Mutating a nanobody against a PTS subunit IIA

The target is subunit IIA of a PTS lactose/cellobiose transporter from Holdemania. Its site is a helical surface where a nonpolar patch lies among several glutamates. All structures and outcomes here are computed predictions, untested at the bench.

Target sequence: MTAEQLEEICFQIITYAGEARSCFIEALRHAKDADKTKARALLAEGNQHLIEAEKVHMQLIQREANDEPVEIKMILMHAEDLMMSADTIHILIEELIPLL

Starting nanobody: EVQLVESGGGLVQPGGSLRLSCAASGFKFSRAWMSWVRQAPGKGLEWIGRISARGRTEYNPSLKSLVTISRDNSKNTLYLQMNSLRAEDTATYYCARLPLELIGYGYDDPSVLDYWGQGTTVTVSS

A model of the two together, with the target as the first chain:
Amino acid sequence: MTAEQLEEICFQIITYAGEARSCFIEALRHAKDADKTKARALLAEGNQHLIEAEKVHMQLIQREANDEPVEIKMILMHAEDLMMSADTIHILIEELIPLL
Amino acid sequence: EVQLVESGGGLVQPGGSLRLSCAASGFKFSRAWMSWVRQAPGKGLEWIGRISARGRTEYNPSLKSLVTISRDNSKNTLYLQMNSLRAEDTATYYCARLPLELIGYGYDDPSVLDYWGQGTTVTVSS
């Protein structure tokens, strides 16, 4: 994998995971306004973005599992952090919305 | 060298519409998340909204009905469409880039944006 290919994968992960995270937070905002139908639609949209991020991320996981190490760069660390943040926010928002 | 150049400002009547443009150069625009920010005379910076590299938008709730942000990655250009303008929309409008390390963390604070254009002034007056 070239440095340019890794960079492109990381930007794809960042964008999909970032969009997912935004969807989940937006869902909470709509639920606070008693619009649970819109909130559920945003949760579904965010989950689809997160699934896409995870698919792209799996390419990196498979390389390391095959003893093909991936160079650690700040952009990769940002992609990893953002995926974790989006996944965590998703879980929390799913638990919070029924309580509103 | 990163450059952002806004254009399209001017005088417009209340109730009117205006489209602002931001020409970007010196970076890979198609990878960047971009924001629009405005500053009314004598006031602080107000975040208008953000657009992802893929075109997904998020808006300041108080402005959501007035604005639409779009981008054309083939032209390295960011747009702000404003409708039903009011006198309180008189401001200098800036495009700005979200730094790489903050992409996706949902920051709507203008102070975190790393590169700014010079701004374009919109005056809403009879």
């Amino acid at each position: 994998m070239t440095a340019e290919q890794l960079e492109e994968i990381c930007f794809q992960i960042i964008t999909y995971a970032g969009e997912a995270r935004s969807c989940f937070i937006e869902a909470l905002r709509h639920a606070k306004d008693a619009d649970k139908t819109k909130a559920r639609a945003l949760l579904a949209e965010g989950n689809q973005h997160l699934i896409e991020a995870e698919k792209v991320h799996m390419q990196l996981i498979q390389r390391e599992a095959n003893d093909e190490p991936v160079e650690i760069k700040m952009i990769l660390m940002h992609a990893e952090d953002l995926m974790m943040s989006a996944d965590t926010i998703h879980i929390l928002i799913e638990e919070l919305i029924p309580l509103l | 060298e990163v450059q952002l150049v806004e254009s399209g400002g001017g005088l417009v009547q209340p109730g009117g519409s205006l489209r602002l443009s931001c020409a970007a150069s010196g970076f890979k625009f198609s990878r960047a998340w971009m924001s629009w920010v405005r500053q009314a005379p004598g006031k602080g910076l107000e975040w208008i909204g953000r657009i992802s590299a893929r075109g997904r938008t998020e808006y300041n709730p108080s402005l959501k009905s007035l604005v639409t942000i779009s981008r054309d990655n083939s032209k390295n250009t960011l747009y702000l469409q404003m409708n039903s303008l009011r006198a309180e929309d008189t401001a200098t409008y800036y495009c700005a880039r979200l730094p790489l390390e903050l992409i996706g963390y949902g920051y709507d604070d203008p102070s975190v944006l790393d590169y700014w254009g010079q701004g374009t002034t919109v005056t809403v007056s009879s």

Numbering is sequential along each chain, with no antibody scheme. The nanobody's CDR1 lies over target E8, F11 and T15, CDR2 gathers around target E19, and CDR3 reaches target H78. Each round makes one mutation in the reference, the best design so far, and only an improvement is carried forward.

In the first round, R54L in CDR2 is predicted to be level with the reference. The arginine lies against target T15, Y16 and E19, forming a salt bridge with E19. Leucine still touches T15 and E19, and binder R56 picks up the bridge, which may compensate.

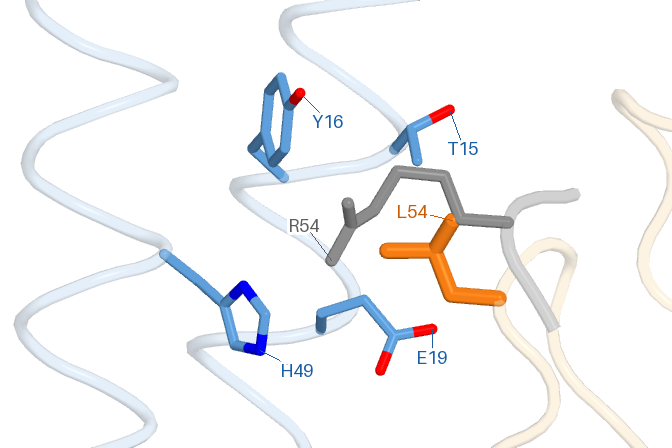
R54L near target T15, Y16 and E19, with the old side chain gray, the new one orange and target residues blue. The close-ups each come from a single predicted structure, whose polar contacts are dashed; the text counts only contacts that most of the models share.

The R54H variant is expected to bind about the same as the reference. Histidine covers target T15, Y16 and E19 without the salt bridge, suggesting that covering this surface matters more than charge.

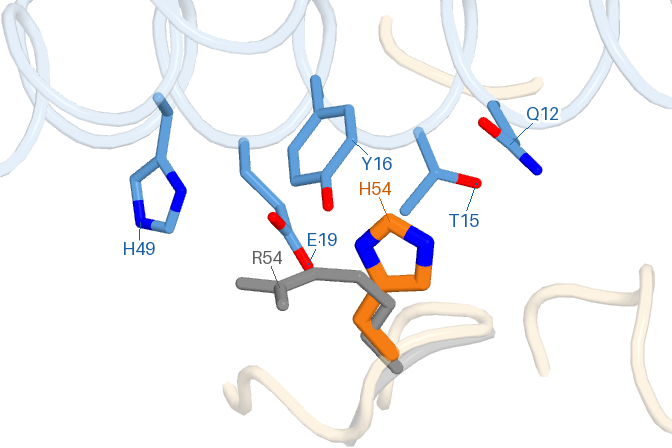
R54H with target Q12, T15, Y16 and E19.

Once L100F is made in CDR3, the modelled interaction is preserved. Leucine rests on target F11 and I75, and the ring extends that packing to target I14 and H78, with no apparent benefit.

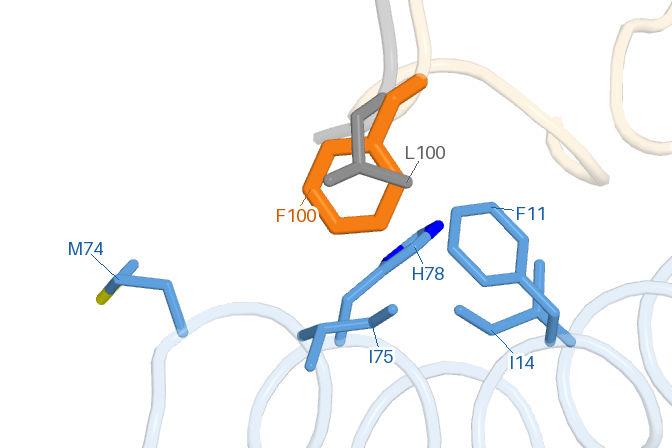
L100F among target F11, I14, I75 and H78.

For R31Y in CDR1, predicted affinity declines. Arginine forms salt bridges with target E7 and E8 while leaning on F11. Tyrosine keeps F11 and hydrogen-bonds to E8, but a neutral ring seems a poorer match for this acidic corner, even with binder K28 now pairing with E8.

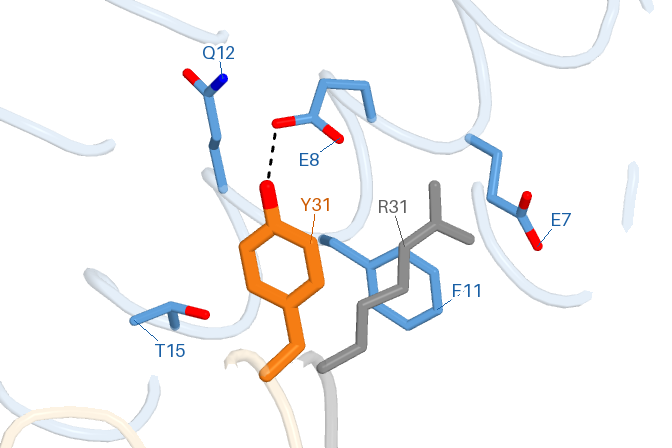
R31Y beside target E7, E8 and F11.

The prediction places E101N in CDR3 level with the reference. Either residue only grazes target H78. Two backbone hydrogen bonds disappear, binder L100 to target H78 and binder Y105 to target R21, so neither looks essential.

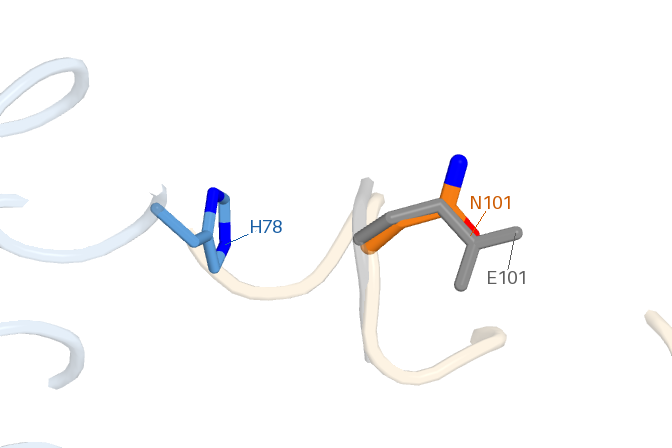
E101N next to target H78.

The G104P variant, also in CDR3, is expected to bind worse. Glycine just skims target G18, R21 and L82, whereas proline presses against G18 and L82. Its ring restricts the backbone, which may cost the loop more than the packing repays.

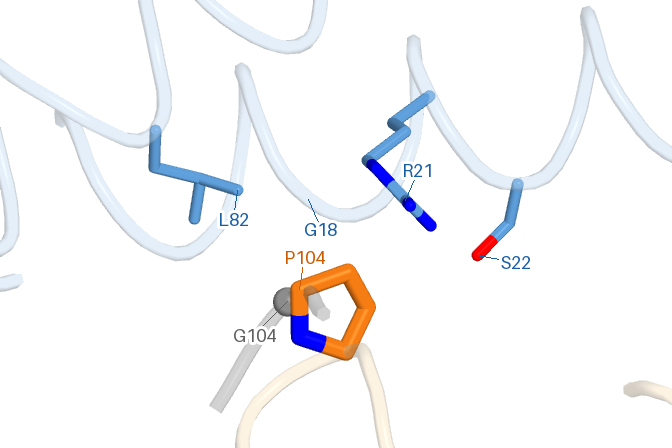
G104P with target G18, R21, S22 and L82.

With A53K in CDR2, the modelled interaction is severely undermined. Alanine only brushes target T15, yet the lysine variant cannot be placed reliably. There may be no room for a long, charged side chain.

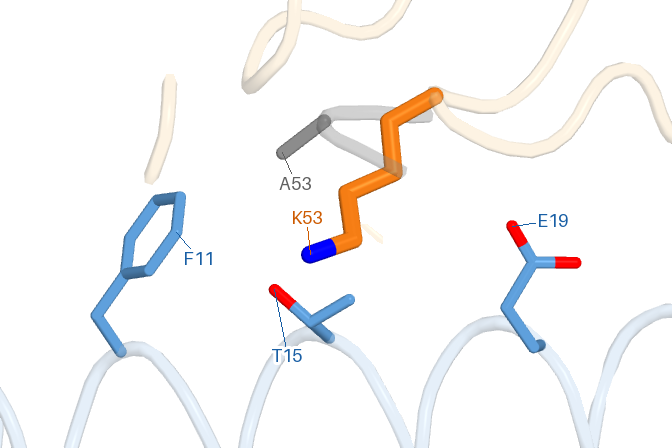
A53K near target F11, T15 and E19.

Predicted affinity for L102V in CDR3 is essentially unchanged. Leucine has no consistent partner and valine scarcely reaches target H78, so this side chain appears to contribute little, although contacts shift elsewhere.

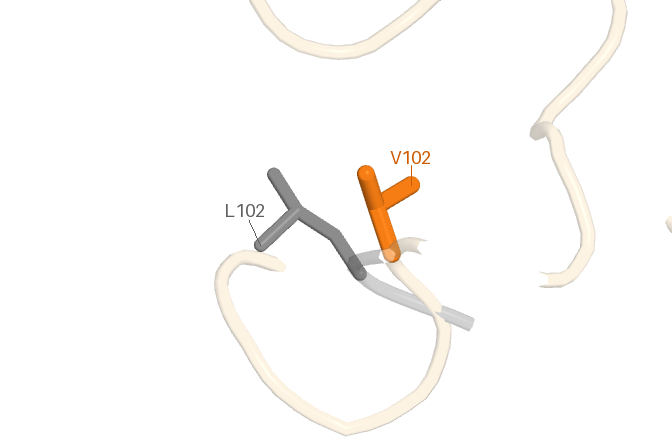
L102V, with no target residue close enough to draw.

R54S falls far below the reference in the prediction. Arginine's packing on target T15, Y16 and E19 gives way to a complex with no dependable arrangement. Since leucine and histidine are tolerated, serine is probably just too small.

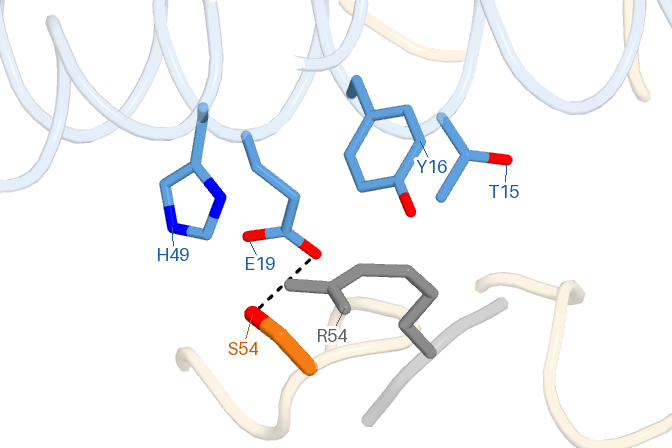
R54S beside target T15, Y16 and E19.

The S52K variant in CDR2 is expected to bind much worse. Serine tucks against target E19 and hydrogen-bonds to it. Lysine could in principle pair with that glutamate, but no convincing binding mode emerges, suggesting that fit outweighs charge here.

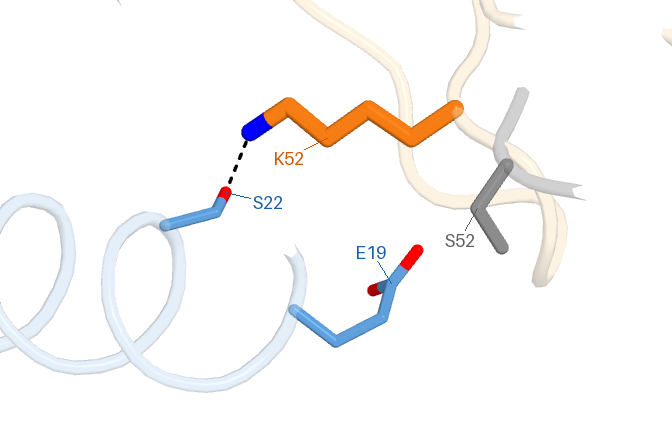
S52K with target E19 and S22.

Once R31E is made, the computed interaction is greatly weakened. The variant finds no trustworthy pose, and the likely cause is repulsion from target E7 and E8, the arginine's partners. Taken with R31Y, the order runs positive, neutral, negative, as an acidic patch should prefer.

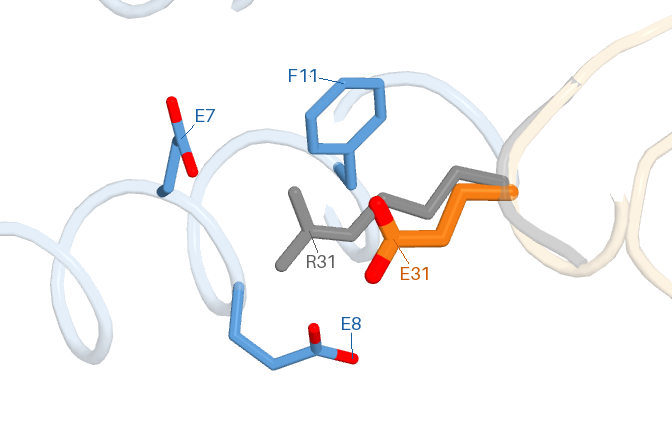
R31E laid onto the earlier design's pose, near target E7, E8 and F11.

For G104Y, predicted affinity drops. Unlike glycine, tyrosine packs against target R21, H78 and L82, but binder L100 loses target I75 and binder I103 loses target I14. Both replacements here add local contact and fare worse, so the loop may need glycine's small size or flexibility.

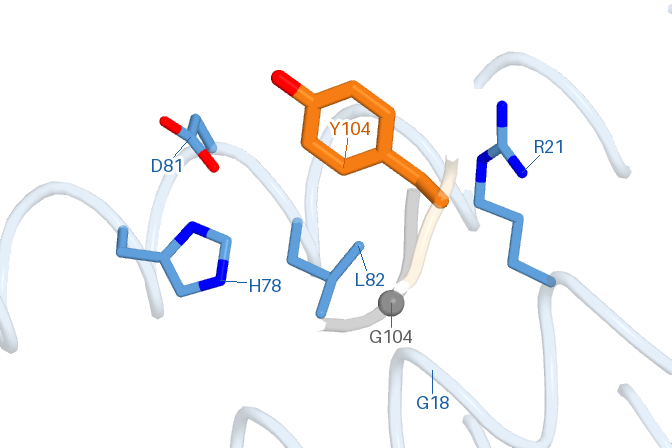
G104Y among target R21, H78 and L82.

The prediction puts R54M on a par with the reference. Methionine keeps target T15 and E19 and trades target Y16 for H49, while binder R56 again takes over the E19 salt bridge. Sufficient bulk once more seems to stand in for arginine.

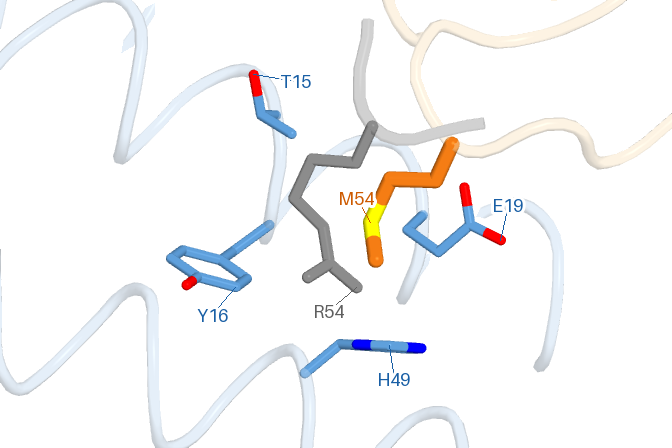
R54M with target T15, Y16, E19 and H49.

The I103A variant in CDR3 is expected to bind better, and it becomes the reference. Alanine gives up isoleucine's packing on target I14 but keeps the backbone hydrogen bond to target H78. Elsewhere, binder A53 meets target F11 and binder R56 hydrogen-bonds to target S22, while salt bridges to target E7 and R29 are lost. Perhaps the smaller side chain lets the whole nanobody settle differently.

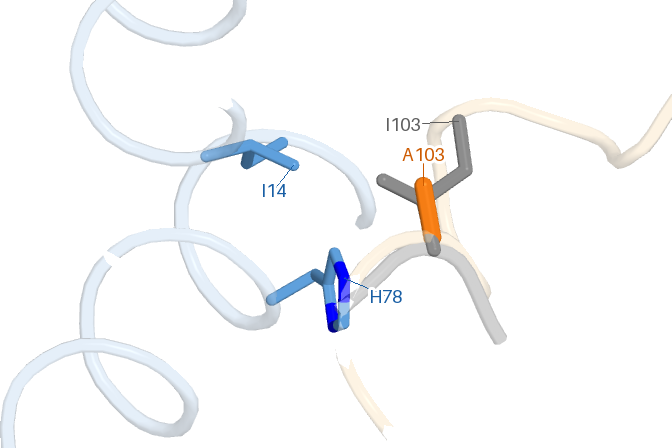
I103A beside target I14 and H78.

When E101V is added to I103A, the modelled interaction holds steady. In this reference, the glutamate lies against target M74 and I75, with its backbone hydrogen-bonded to target H78. Valine does all the same things, so the charge looks dispensable.

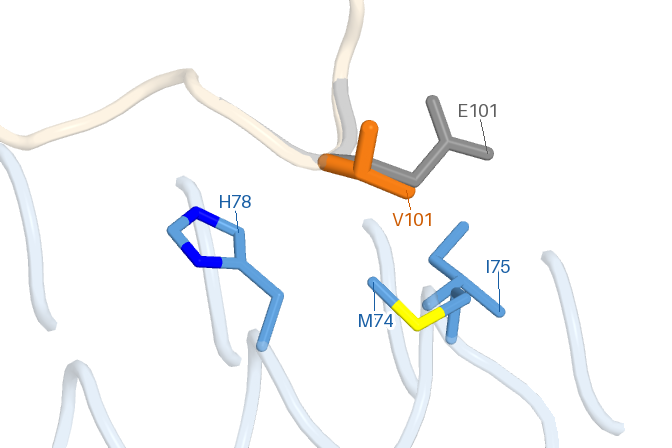
E101V near target M74, I75 and H78.

With W33A in CDR1, predicted affinity falls sharply. Tryptophan hydrogen-bonds to target T15 and covers both it and G18, whose lack of a side chain leaves room for a broad ring. Alanine makes no lasting contact, and binder S52 also loses target E19, suggesting that the indole helps position CDR2.

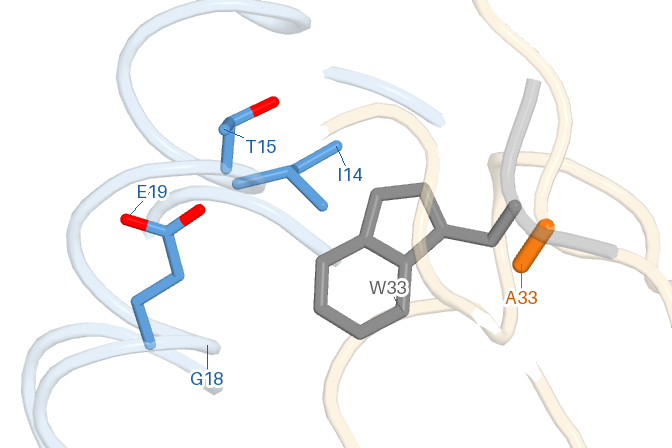
W33A with target I14, T15, G18 and E19.

L100F, now on the I103A background, is predicted to rank below the reference. Here leucine already reaches target F11, I14 and I75. Phenylalanine gains a backbone hydrogen bond to target H78 but loses I14, and the contact of binder A53 with target F11 and the hydrogen bond of binder R56 to target S22 go too. A previously neutral mutation thus seems to undo part of the new fit.

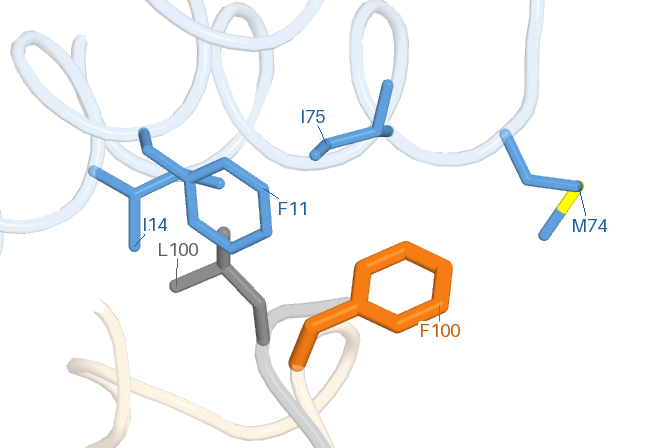
L100F among target F11, I14, M74 and I75.

The R56Y variant in CDR2 is expected to bind far worse. Both residues lie along target E19, S22 and C23, but arginine also hydrogen-bonds to S22 and forms salt bridges with target E26 and E45. Tyrosine substitutes only a hydrogen bond to E26. With the packing retained, the missing charged group is the likeliest explanation.

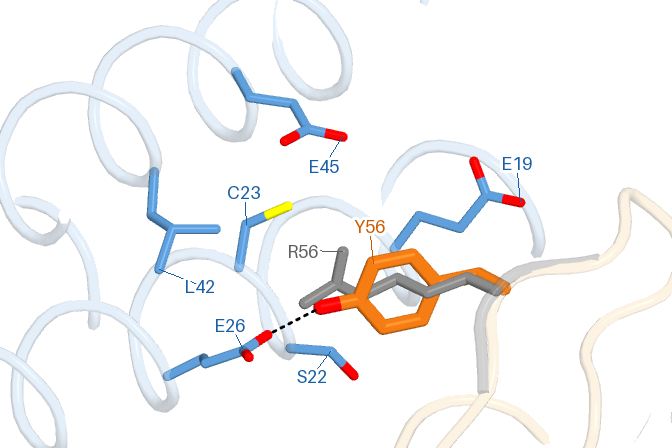
R56Y beside target E19, S22, C23, E26 and E45.

Once R54Y is made, the modelled interaction is strengthened, and the mutation is kept. Tyrosine forgoes the salt bridge but still covers target T15, Y16 and E19, and extends to target F11. Binder R56 gains a backbone hydrogen bond to E19, although CDR3 sheds some contacts. As the other substitutions here suggest, coverage seems to be what counts, and a large ring supplies it.

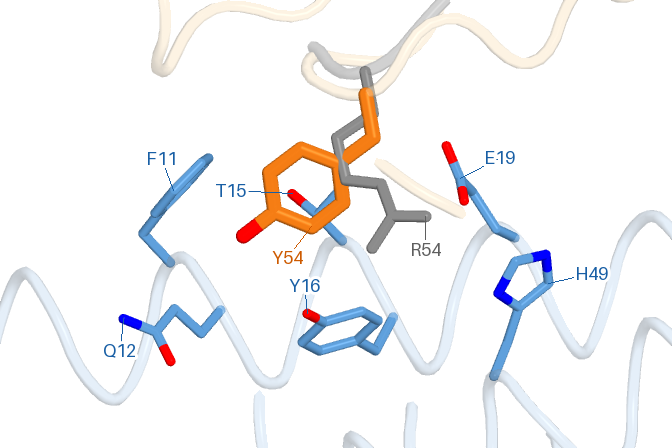
R54Y with target F11, T15, Y16 and E19.

The best design overall is I103A+R54Y. It is predicted to be far better than the start, with moderate confidence in its interface.

Final sequence: EVQLVESGGGLVQPGGSLRLSCAASGFKFSRAWMSWVRQAPGKGLEWIGRISAYGRTEYNPSLKSLVTISRDNSKNTLYLQMNSLRAEDTATYYCARLPLELAGYGYDDPSVLDYWGQGTTVTVSS

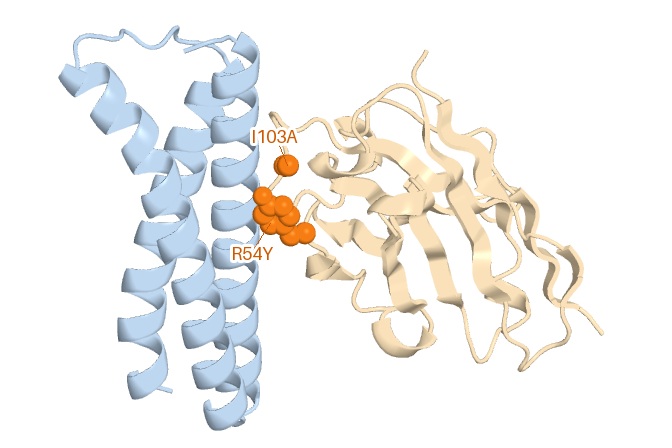
The final complex, with the target pale blue, the binder pale orange and the I103A+R54Y side chains as orange spheres.

For this target, the predictions favor positive charge at the acidic ends of the site and broad packing between them. Binder R31 faces target E8 and binder R56 faces target E26; tyrosine is a poorer choice at either, and an acid at 31 is especially damaging. In between, they favor tryptophan at binder 33 over target T15 and G18, and a bulky residue at binder 54, with tyrosine the best of those tried. Avoid shrinking either to a small side chain.

Around these anchors, the predictions favor compact binder residues: serine at 52 to hydrogen-bond with target E19, alanine at 53 and 103, and glycine at 104. Lysine at 52 or 53 and proline or tyrosine at 104 are disfavored. With binder A103 in place, leucine at 100 suits the nonpolar patch of target F11, I14 and I75 better than phenylalanine, while binder 101 and 102 tolerate the changes tried. Extra contact at one position is no guarantee of a better predicted fit across the interface.